# An antibody Fv against a bacterial DUF433 domain-containing protein

The starting design was an antibody Fv whose heavy chain (HC) and light chain (LC) sat across a helix and neighboring loops of a bacterial DUF433 domain-containing protein. All structures and binding effects described here were predicted, not measured.

Target: MQNLTRITRNPEVMGGKPCIRGMRVTVGTIVGLMASGHSANDILKAYPYLEEADIYEALAYAAWRAEEIEVLLIRA

Starting design: VH: QVQLVQSGAEVKKPGASVKVSCKASGYTSSNMAMHWVRQAPGQGLEWMGYIAAGDGEIKYNEKFRGKATMTSDTSASTAYMELSSLRSDDTAVYYCARYGLLKNALAYWGQGTTVTVSS VL: DIVMTQSPSTLSASVGDRVTITCKASQDISSDVAWYQQKPGKAPKLLISDANNLVSGVPSRFSGSGSGTEFTLTISSLQPDDFATYFCQQDRTSRLTFGQGTKLEIK

A model of the two together, with the target as the first chain:
């Protein structure tokens, strides 16, 4: 998870799920909204305390996670 | 199916305070912002700020900083706005409103709460 | 703050007329404009989002256009139910601002 400074994991926040900047908004929530056809603009208007970079880092995290799982299995 | 229901009308004397409530029902996320909008008699709409209940993120229109205090009770799906040191020019209808994700605008409005400040 | 200026402030028209309300932004706001209808004693009702997207359930005689700094709301054939006050609103930033309103009156 390189250069994803906005993604946080805290066991006391959302059970350790990856979240945005320590807030209770999860990467899964952001990615799920995008997958349902909402644009970054739609999300930012409903969640105005988020920033555009938060959304793209959430997407980057999801992409990295999918590839990392395969790499970790090979190394183990 | 999203509904915003506000507390009833209030009549107050100058110097008092009032706390208006806005209860959300239907599918809504506590992390989505709840906006507050003021409308003085015969006047237009004026944005006061928002609160995102789940994270406690708050943004005030600077005009109302110190006058308005926004809070929330996530377990009750209710946002609050308290107006302090009431003056006669605080007489207005106060609305809560929330974005609709598919509508990309303030799609859901409470019925409004009339606050009247009279001596 | 982004200032939204509506014109006219009051518009008199008859049933069946085509009416146009204009909203000008003090800076480029792309298409980040919504239009609302408000009747006396009622909360505002969303009509148009993103400058030109008609909200589901709103009659097709309502339409919106514009981008950048100038936007219009058009009612193609005015009906009795359309006499109300109309507001534009920008959400280019999280500091929302509304136009001052246009009161549409029966002639």
């Amino acid at each position: 998870m390189q250069n994803l400074t906005r993604i946080t994991r805290n066991p006391e926040v959302m059970g350790g799920k990856p979240c945005i900047r320590g807030m209770r908004v999860t990467v899964g929530t952001i990615v799920g909204l995008m997958a349902s056809g909402h644009s970054a603009n739609d999300i930012l208007k409903a969640y105005p305390y988020l920033e555009e970079a938060d959304i793209y880092e959430a997407l980057a995290y999801a992409a990295w996670r999918a590839e990392e799982i395969e790499v970790l299995l090979i190394r183990a | 199916q999203v509904q915003l229901v506000q507390s009833g009308a209030e009549v107050k004397k100058p110097g008092a305070s009032v706390k208006v409530s806005c209860k959300a029902s239907g599918y809504t996320s506590s992390n989505m912002a709840m906006h507050w909008v003021r409308q003085a008699p015969g006047q237009g709409l004026e944005w006061m700020g928002y609160i995102a209940a789940g994270d406690g993120e708050i943004k005030y229109n600077e005009k109302f900083r110190g006058k308005a205090t926004m809070t929330s009770d996530t377990s009750a799906s209710t946002a609050y706005m308290e107006l302090s040191s009431l003056r006669s020019d605080d007489t207005a209808v106060y609305y809560c409103a929330r974005y609709g994700l598919l509508k990309n605008a303030l799609a859901y409005w409470g019925q409004g709460t009339t606050v009247t400040v009279s001596s | 703050d982004i200032v939204m200026t509506q014109s006219p402030s009051t518009l008199s028209a008859s049933v069946g007329d085509r009416v146009t309300i204009t909203c000008k932004a003090s800076q480029d706001i792309s298409s980040d404009v919504a239009w609302y209808q408000q009747k006396p004693g009622k909360a505002p009702k969303l009509l148009i989002s993103d400058a030109n997207n008609l909200v589901s359930g709103v009659p097709s005689r309502f339409s919106g256009s514009g981008s950048g700094t100038e936007f219009t709301l058009t009612i193609s054939s005015l009906q009795p139910d359309d006499f109300a006050t109309y507001f534009c609103q920008q959400d280019r930033t999280s500091r929302l601002t509304f136009g001052q309103g246009t009161k549409l009156e029966i002639k």

Numbering is sequential along each chain. Binder residues are marked HC or LC, and unmarked residues belong to the target.

CDR-H1 lay against Val25 and the stretch from Ala46 to Tyr49, with a main-chain hydrogen bond joining HC Ala33 to Ala46. CDR-H2 covered loop residues Met23, Arg24, Pro48 and Tyr49. CDR-H3 met His38 and the helix carrying Asn41, Asp42, Lys45 and Ala46, while LC Asp32, LC Asp50 and LC Asp91 formed salt bridges with Lys45.

## The helix at Asp42 and Lys45

Next to the starting design, the HC N104R variant was predicted to bind better. In CDR-H3, the asparagine had hydrogen-bonded to Asn41 and rested against Asp42. Arginine gave up that bond for a salt bridge with Asp42, and the charge pairing probably outweighed both this loss and that of the HC Leu102 contact with His38. This variant became the template, the best design so far, on which further swaps were made.

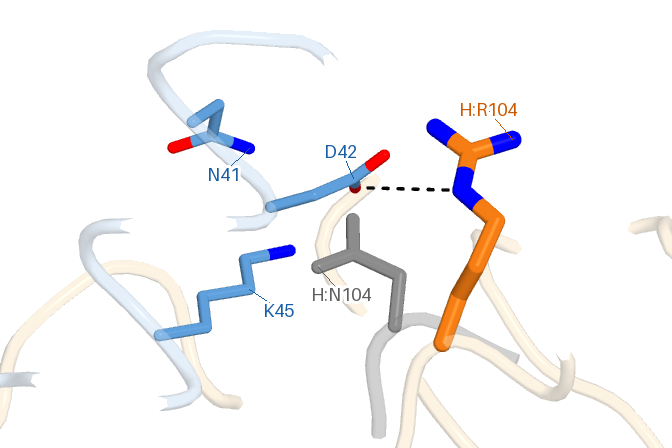
HC N104R beside Asn41, Asp42 and Lys45, with the old side chain gray, the new one orange and target residues blue. Each close-up shows one of several predicted models, with close polar atoms joined by dashes; some don't hold up in repeat predictions, and the text doesn't count them.

The LC D91A variant looked, in prediction, like a far worse binder than the template. The CDR-L3 aspartate had lain against Lys45 and paired with its charge. Alanine offers neither reach nor polarity, which may explain the drop, but the variant could not be reliably placed on the target.

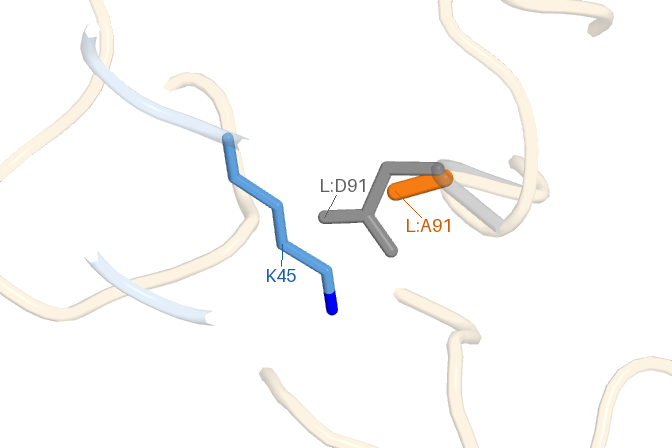
LC D91A, laid onto the earlier design's pose, beside target Lys45.

With HC Y99L applied, modelled binding was greatly reduced. The CDR-H3 tyrosine had covered Lys45 and Ala46, a surface that may need a broad ring. No dependable pose emerged to show what leucine did instead, and the template stood.

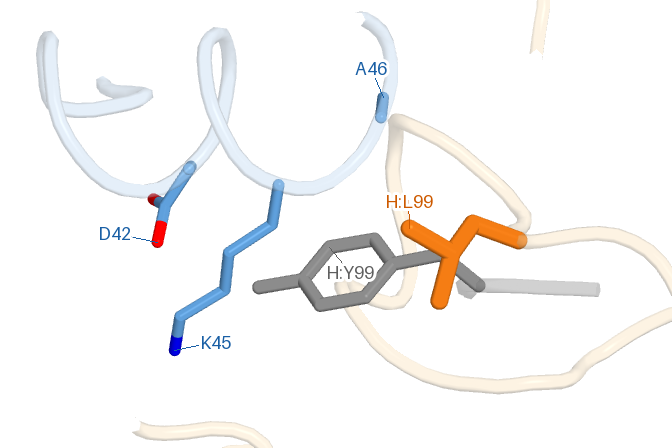
HC Y99L with target Asp42, Lys45 and Ala46.

## The loop at Tyr47

The HC S29D variant looked like an improvement in predicted binding. The CDR-H1 serine had only grazed Tyr47, whereas aspartate settled against it and formed a hydrogen bond, plausibly because a carboxylate is a good acceptor for a tyrosine hydroxyl. HC Asp55 also picked up contact and a hydrogen bond with Tyr49. The swap joined the template.

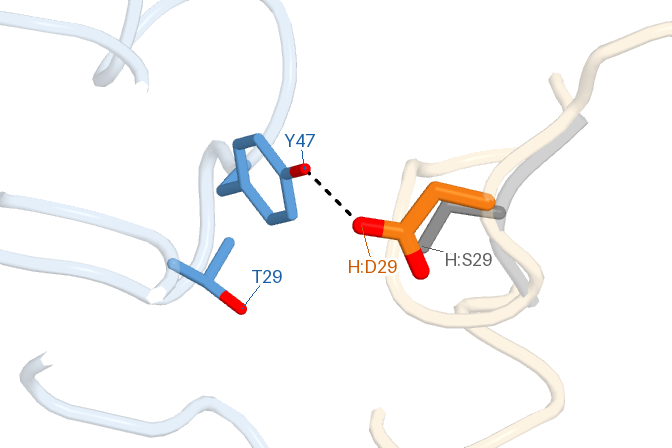
HC S29D with target Thr29 and Tyr47.

## From Lys45 to the Met23 and Tyr49 patch

Computed affinity after LC D91E stood about level with that of the template. The longer glutamate still touched Lys45 but lacked the aspartate's salt bridge. LC Asp50 lost its own bridge to Lys45 while escaping a like-charge approach to Asp42, so the effects may have offset one another. The swap was not kept.

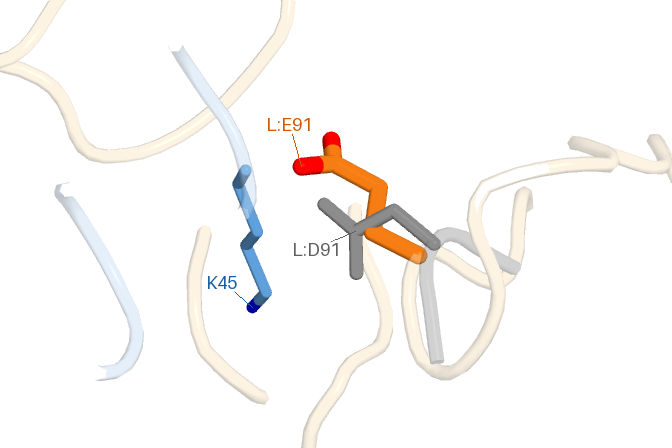
LC D91E beside target Lys45.

In terms of predicted binding, HC E57Y left the binder on par with the template, which stayed unchanged. Tyrosine met Met23 and Tyr49, as the CDR-H2 glutamate had. Any benefit from the ring may have been cancelled as HC Asp55 let go of Tyr49 and LC Asp32 lost a hydrogen bond to Asn41.

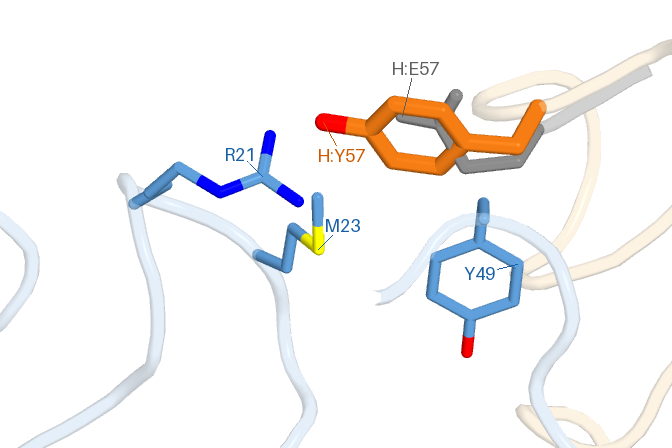
HC E57Y with target Arg21, Met23 and Tyr49.

Compared with the template, the HC M32L variant was expected to bind worse. Both side chains contacted Ala46 and Tyr47 from CDR-H1, but with leucine present, HC Asp29 no longer nestled against Tyr47. The flexible, unbranched methionine perhaps fitted this shared surface better, and it was retained.

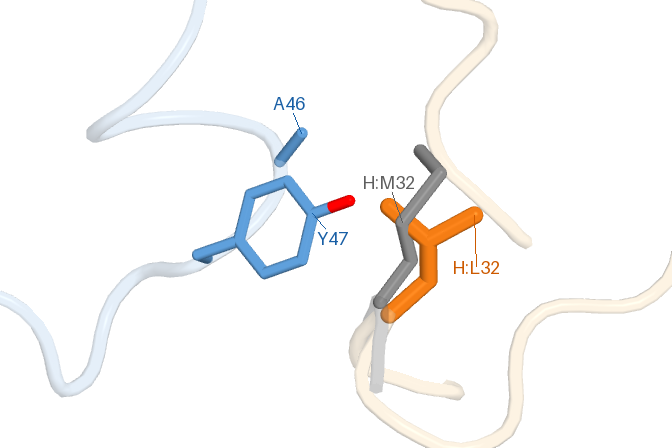
HC M32L with target Ala46 and Tyr47.

The LC D91Y variant was modelled as a worse binder than the template and was set aside. Tyrosine stayed against Lys45, with a backbone hydrogen bond replacing the salt bridge. LC Asp50 lost its bridge to Lys45 along with its unfavorable closeness to Asp42, and LC Asp32 lost its bond to Asn41. The bulky ring may have disturbed this polar cluster.

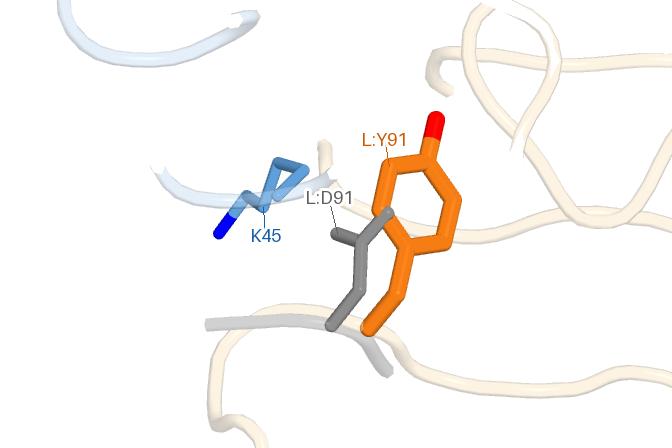
LC D91Y beside target Lys45.

With HC G54V applied, predicted binding was roughly maintained. The CDR-H2 glycine had just brushed Arg24. Valine reached Met23 and Tyr49, but neighboring HC Asp55 lost its contact and hydrogen bond with Tyr49. This apparently even trade was not carried forward.

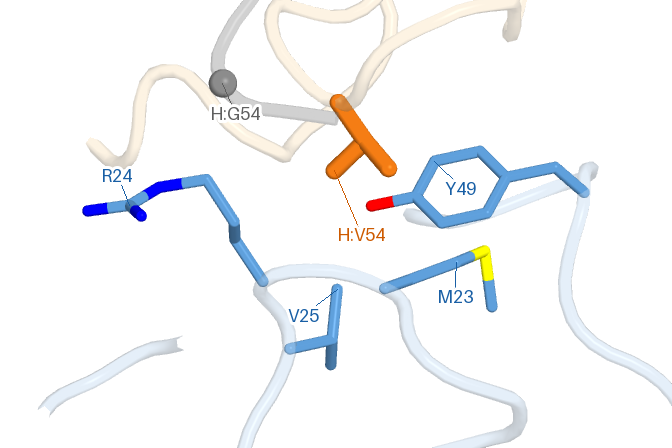
HC G54V with target Met23, Arg24, Val25 and Tyr49.

The HC E57I variant looked like a step forward in computed binding. Isoleucine touched the same Met23 and Tyr49 as glutamate, and HC Asp55 again released Tyr49. A branched hydrocarbon may suit these largely nonpolar partners better than a carboxylate does. Tyrosine had brought no gain, however, so shape probably mattered as well as charge. The swap entered the template.

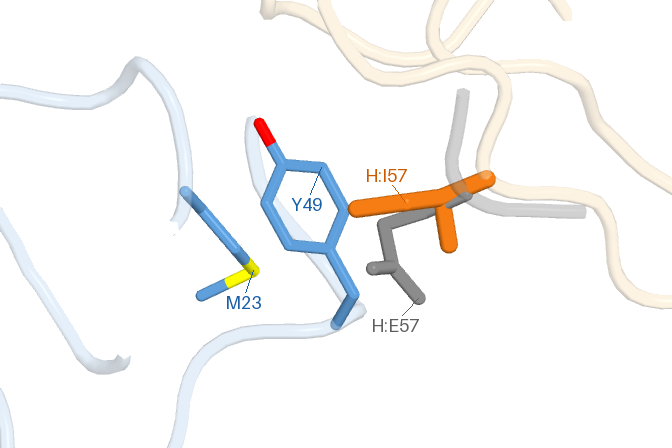
HC E57I with target Met23 and Tyr49.

## The helix beneath CDR-H3 and CDR-L3

Predicted affinity after HC Y99D stood far below that of the template. By now the tyrosine hydrogen-bonded to Asp42 and spanned Asp42, Lys45 and Ala46. Aspartate reached only Ala46, and HC Ile57 lost touch with Met23. Lost surface coverage, perhaps with repulsion from Asp42, was the likely cause.

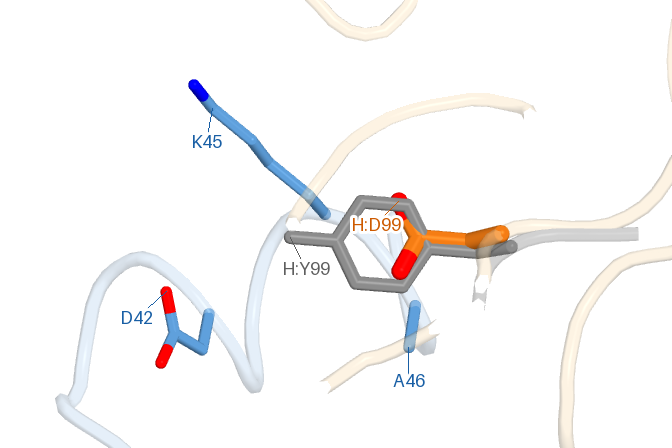
HC Y99D with target Asp42, Lys45 and Ala46.

In modelled binding, HC Y99F put the binder on par with the template. Phenylalanine kept the contacts with Asp42, Lys45 and Ala46 and dropped only the hydrogen bond, suggesting that the ring mattered much more than its hydroxyl. The template kept tyrosine.

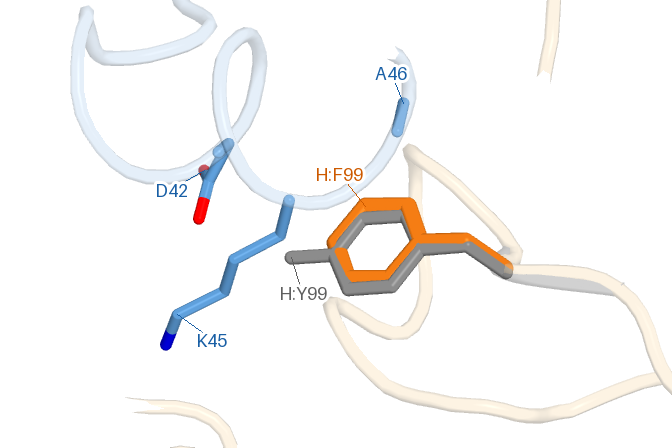
HC Y99F with target Asp42, Lys45 and Ala46.

Next to the template, the LC D91Q variant was predicted to bind about equally well. Glutamine remained against Lys45, exchanging the salt bridge for a backbone hydrogen bond, while HC Leu102 regained His38 and HC Ile57 lost Met23. Together with the alanine, glutamate and tyrosine results, this suggested that polarity and moderate size counted for more here than charge. The swap was not adopted.

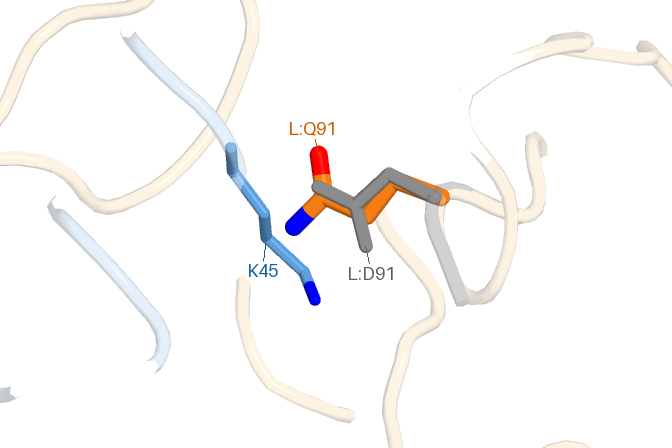
LC D91Q beside target Lys45.

The HC R104W variant looked like a worse binder than the template in the predictions. Tryptophan touched Asp42 and hydrogen-bonded to it, but could not reproduce the salt bridge. HC Tyr99 also lost its bond to Asp42, HC Leu101 left Ala46, and HC Ile57 left Met23. Lost charge and added bulk may both have contributed, and arginine stayed.

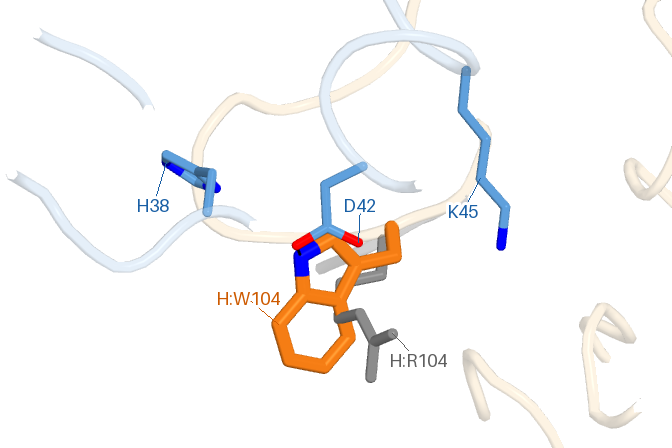
HC R104W with target His38, Asp42 and Lys45.

With HC L101Y applied, expected binding was reduced. The CDR-H3 leucine had sat against Asp42 and Ala46. Tyrosine instead reached Leu33 and made a backbone hydrogen bond with His38, while HC Tyr99 lost its bond to Asp42. The new contacts apparently did not repay the loss of the compact leucine's fit.

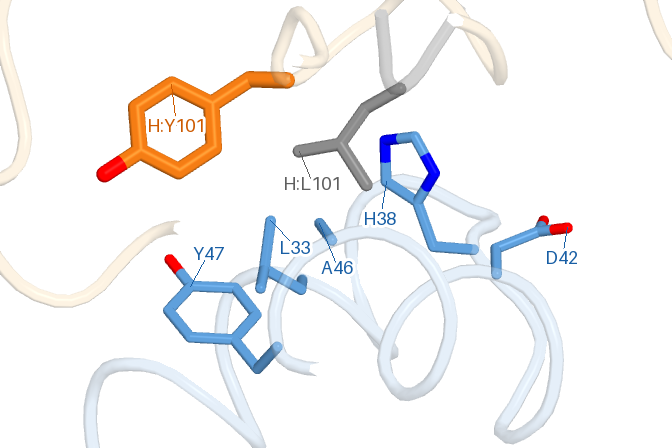
HC L101Y with target Leu33, His38, Asp42, Ala46 and Tyr47.

In terms of computed binding, HC Y99L, now made on the later template, left the binder inferior to it. This time a pose was available: leucine kept Lys45 and Ala46 but lost both contact and hydrogen bond with Asp42. Since phenylalanine had managed without that bond, the missing ring was the likelier cause.

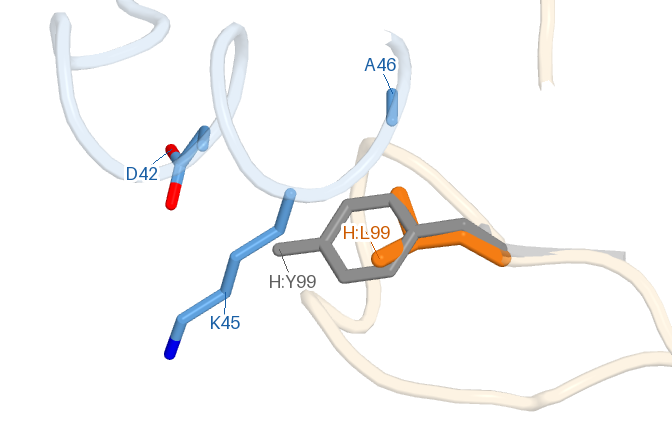
HC Y99L with target Asp42, Lys45 and Ala46.

## The interface as a whole

The best design combined HC S29D + E57I + N104R with the unchanged LC. Its interface was modelled with confidence, and it was predicted to bind far better than the starting design.

Final design: VH: QVQLVQSGAEVKKPGASVKVSCKASGYTDSNMAMHWVRQAPGQGLEWMGYIAAGDGIIKYNEKFRGKATMTSDTSASTAYMELSSLRSDDTAVYYCARYGLLKRALAYWGQGTTVTVSS VL: DIVMTQSPSTLSASVGDRVTITCKASQDISSDVAWYQQKPGKAPKLLISDANNLVSGVPSRFSGSGSGTEFTLTISSLQPDDFATYFCQQDRTSRLTFGQGTKLEIK

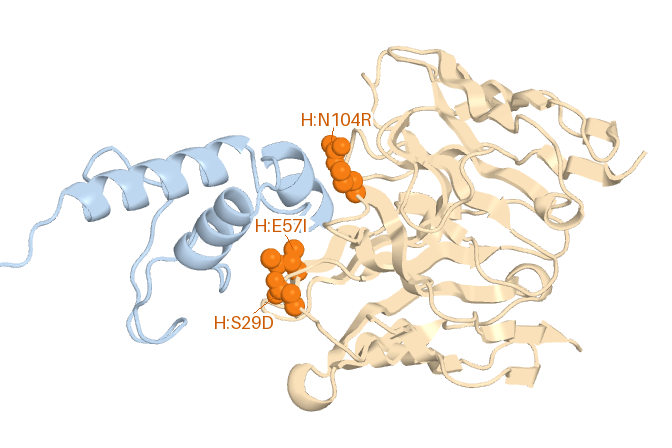
The final complex, with the target pale blue, the binder pale orange and side chains that differ from the start as orange spheres.

Along the target helix, the predictions favor an aromatic ring at HC 99 across Asp42, Lys45 and Ala46, arginine at HC 104 to pair with Asp42, and a compact leucine at HC 101. Facing Lys45, they favor a medium-sized polar residue at LC 91, whether aspartate, glutamate or glutamine. Over the loops, they prefer aspartate at HC 29 and methionine at HC 32 beside Tyr47, and isoleucine at HC 57 against Met23 and Tyr49.

The predictions weigh most heavily against removing the ring at HC 99 or trimming LC 91 to alanine. They also disfavor leucine at HC 32 and bulky aromatics at HC 101, HC 104 and LC 91, even where those form new hydrogen bonds.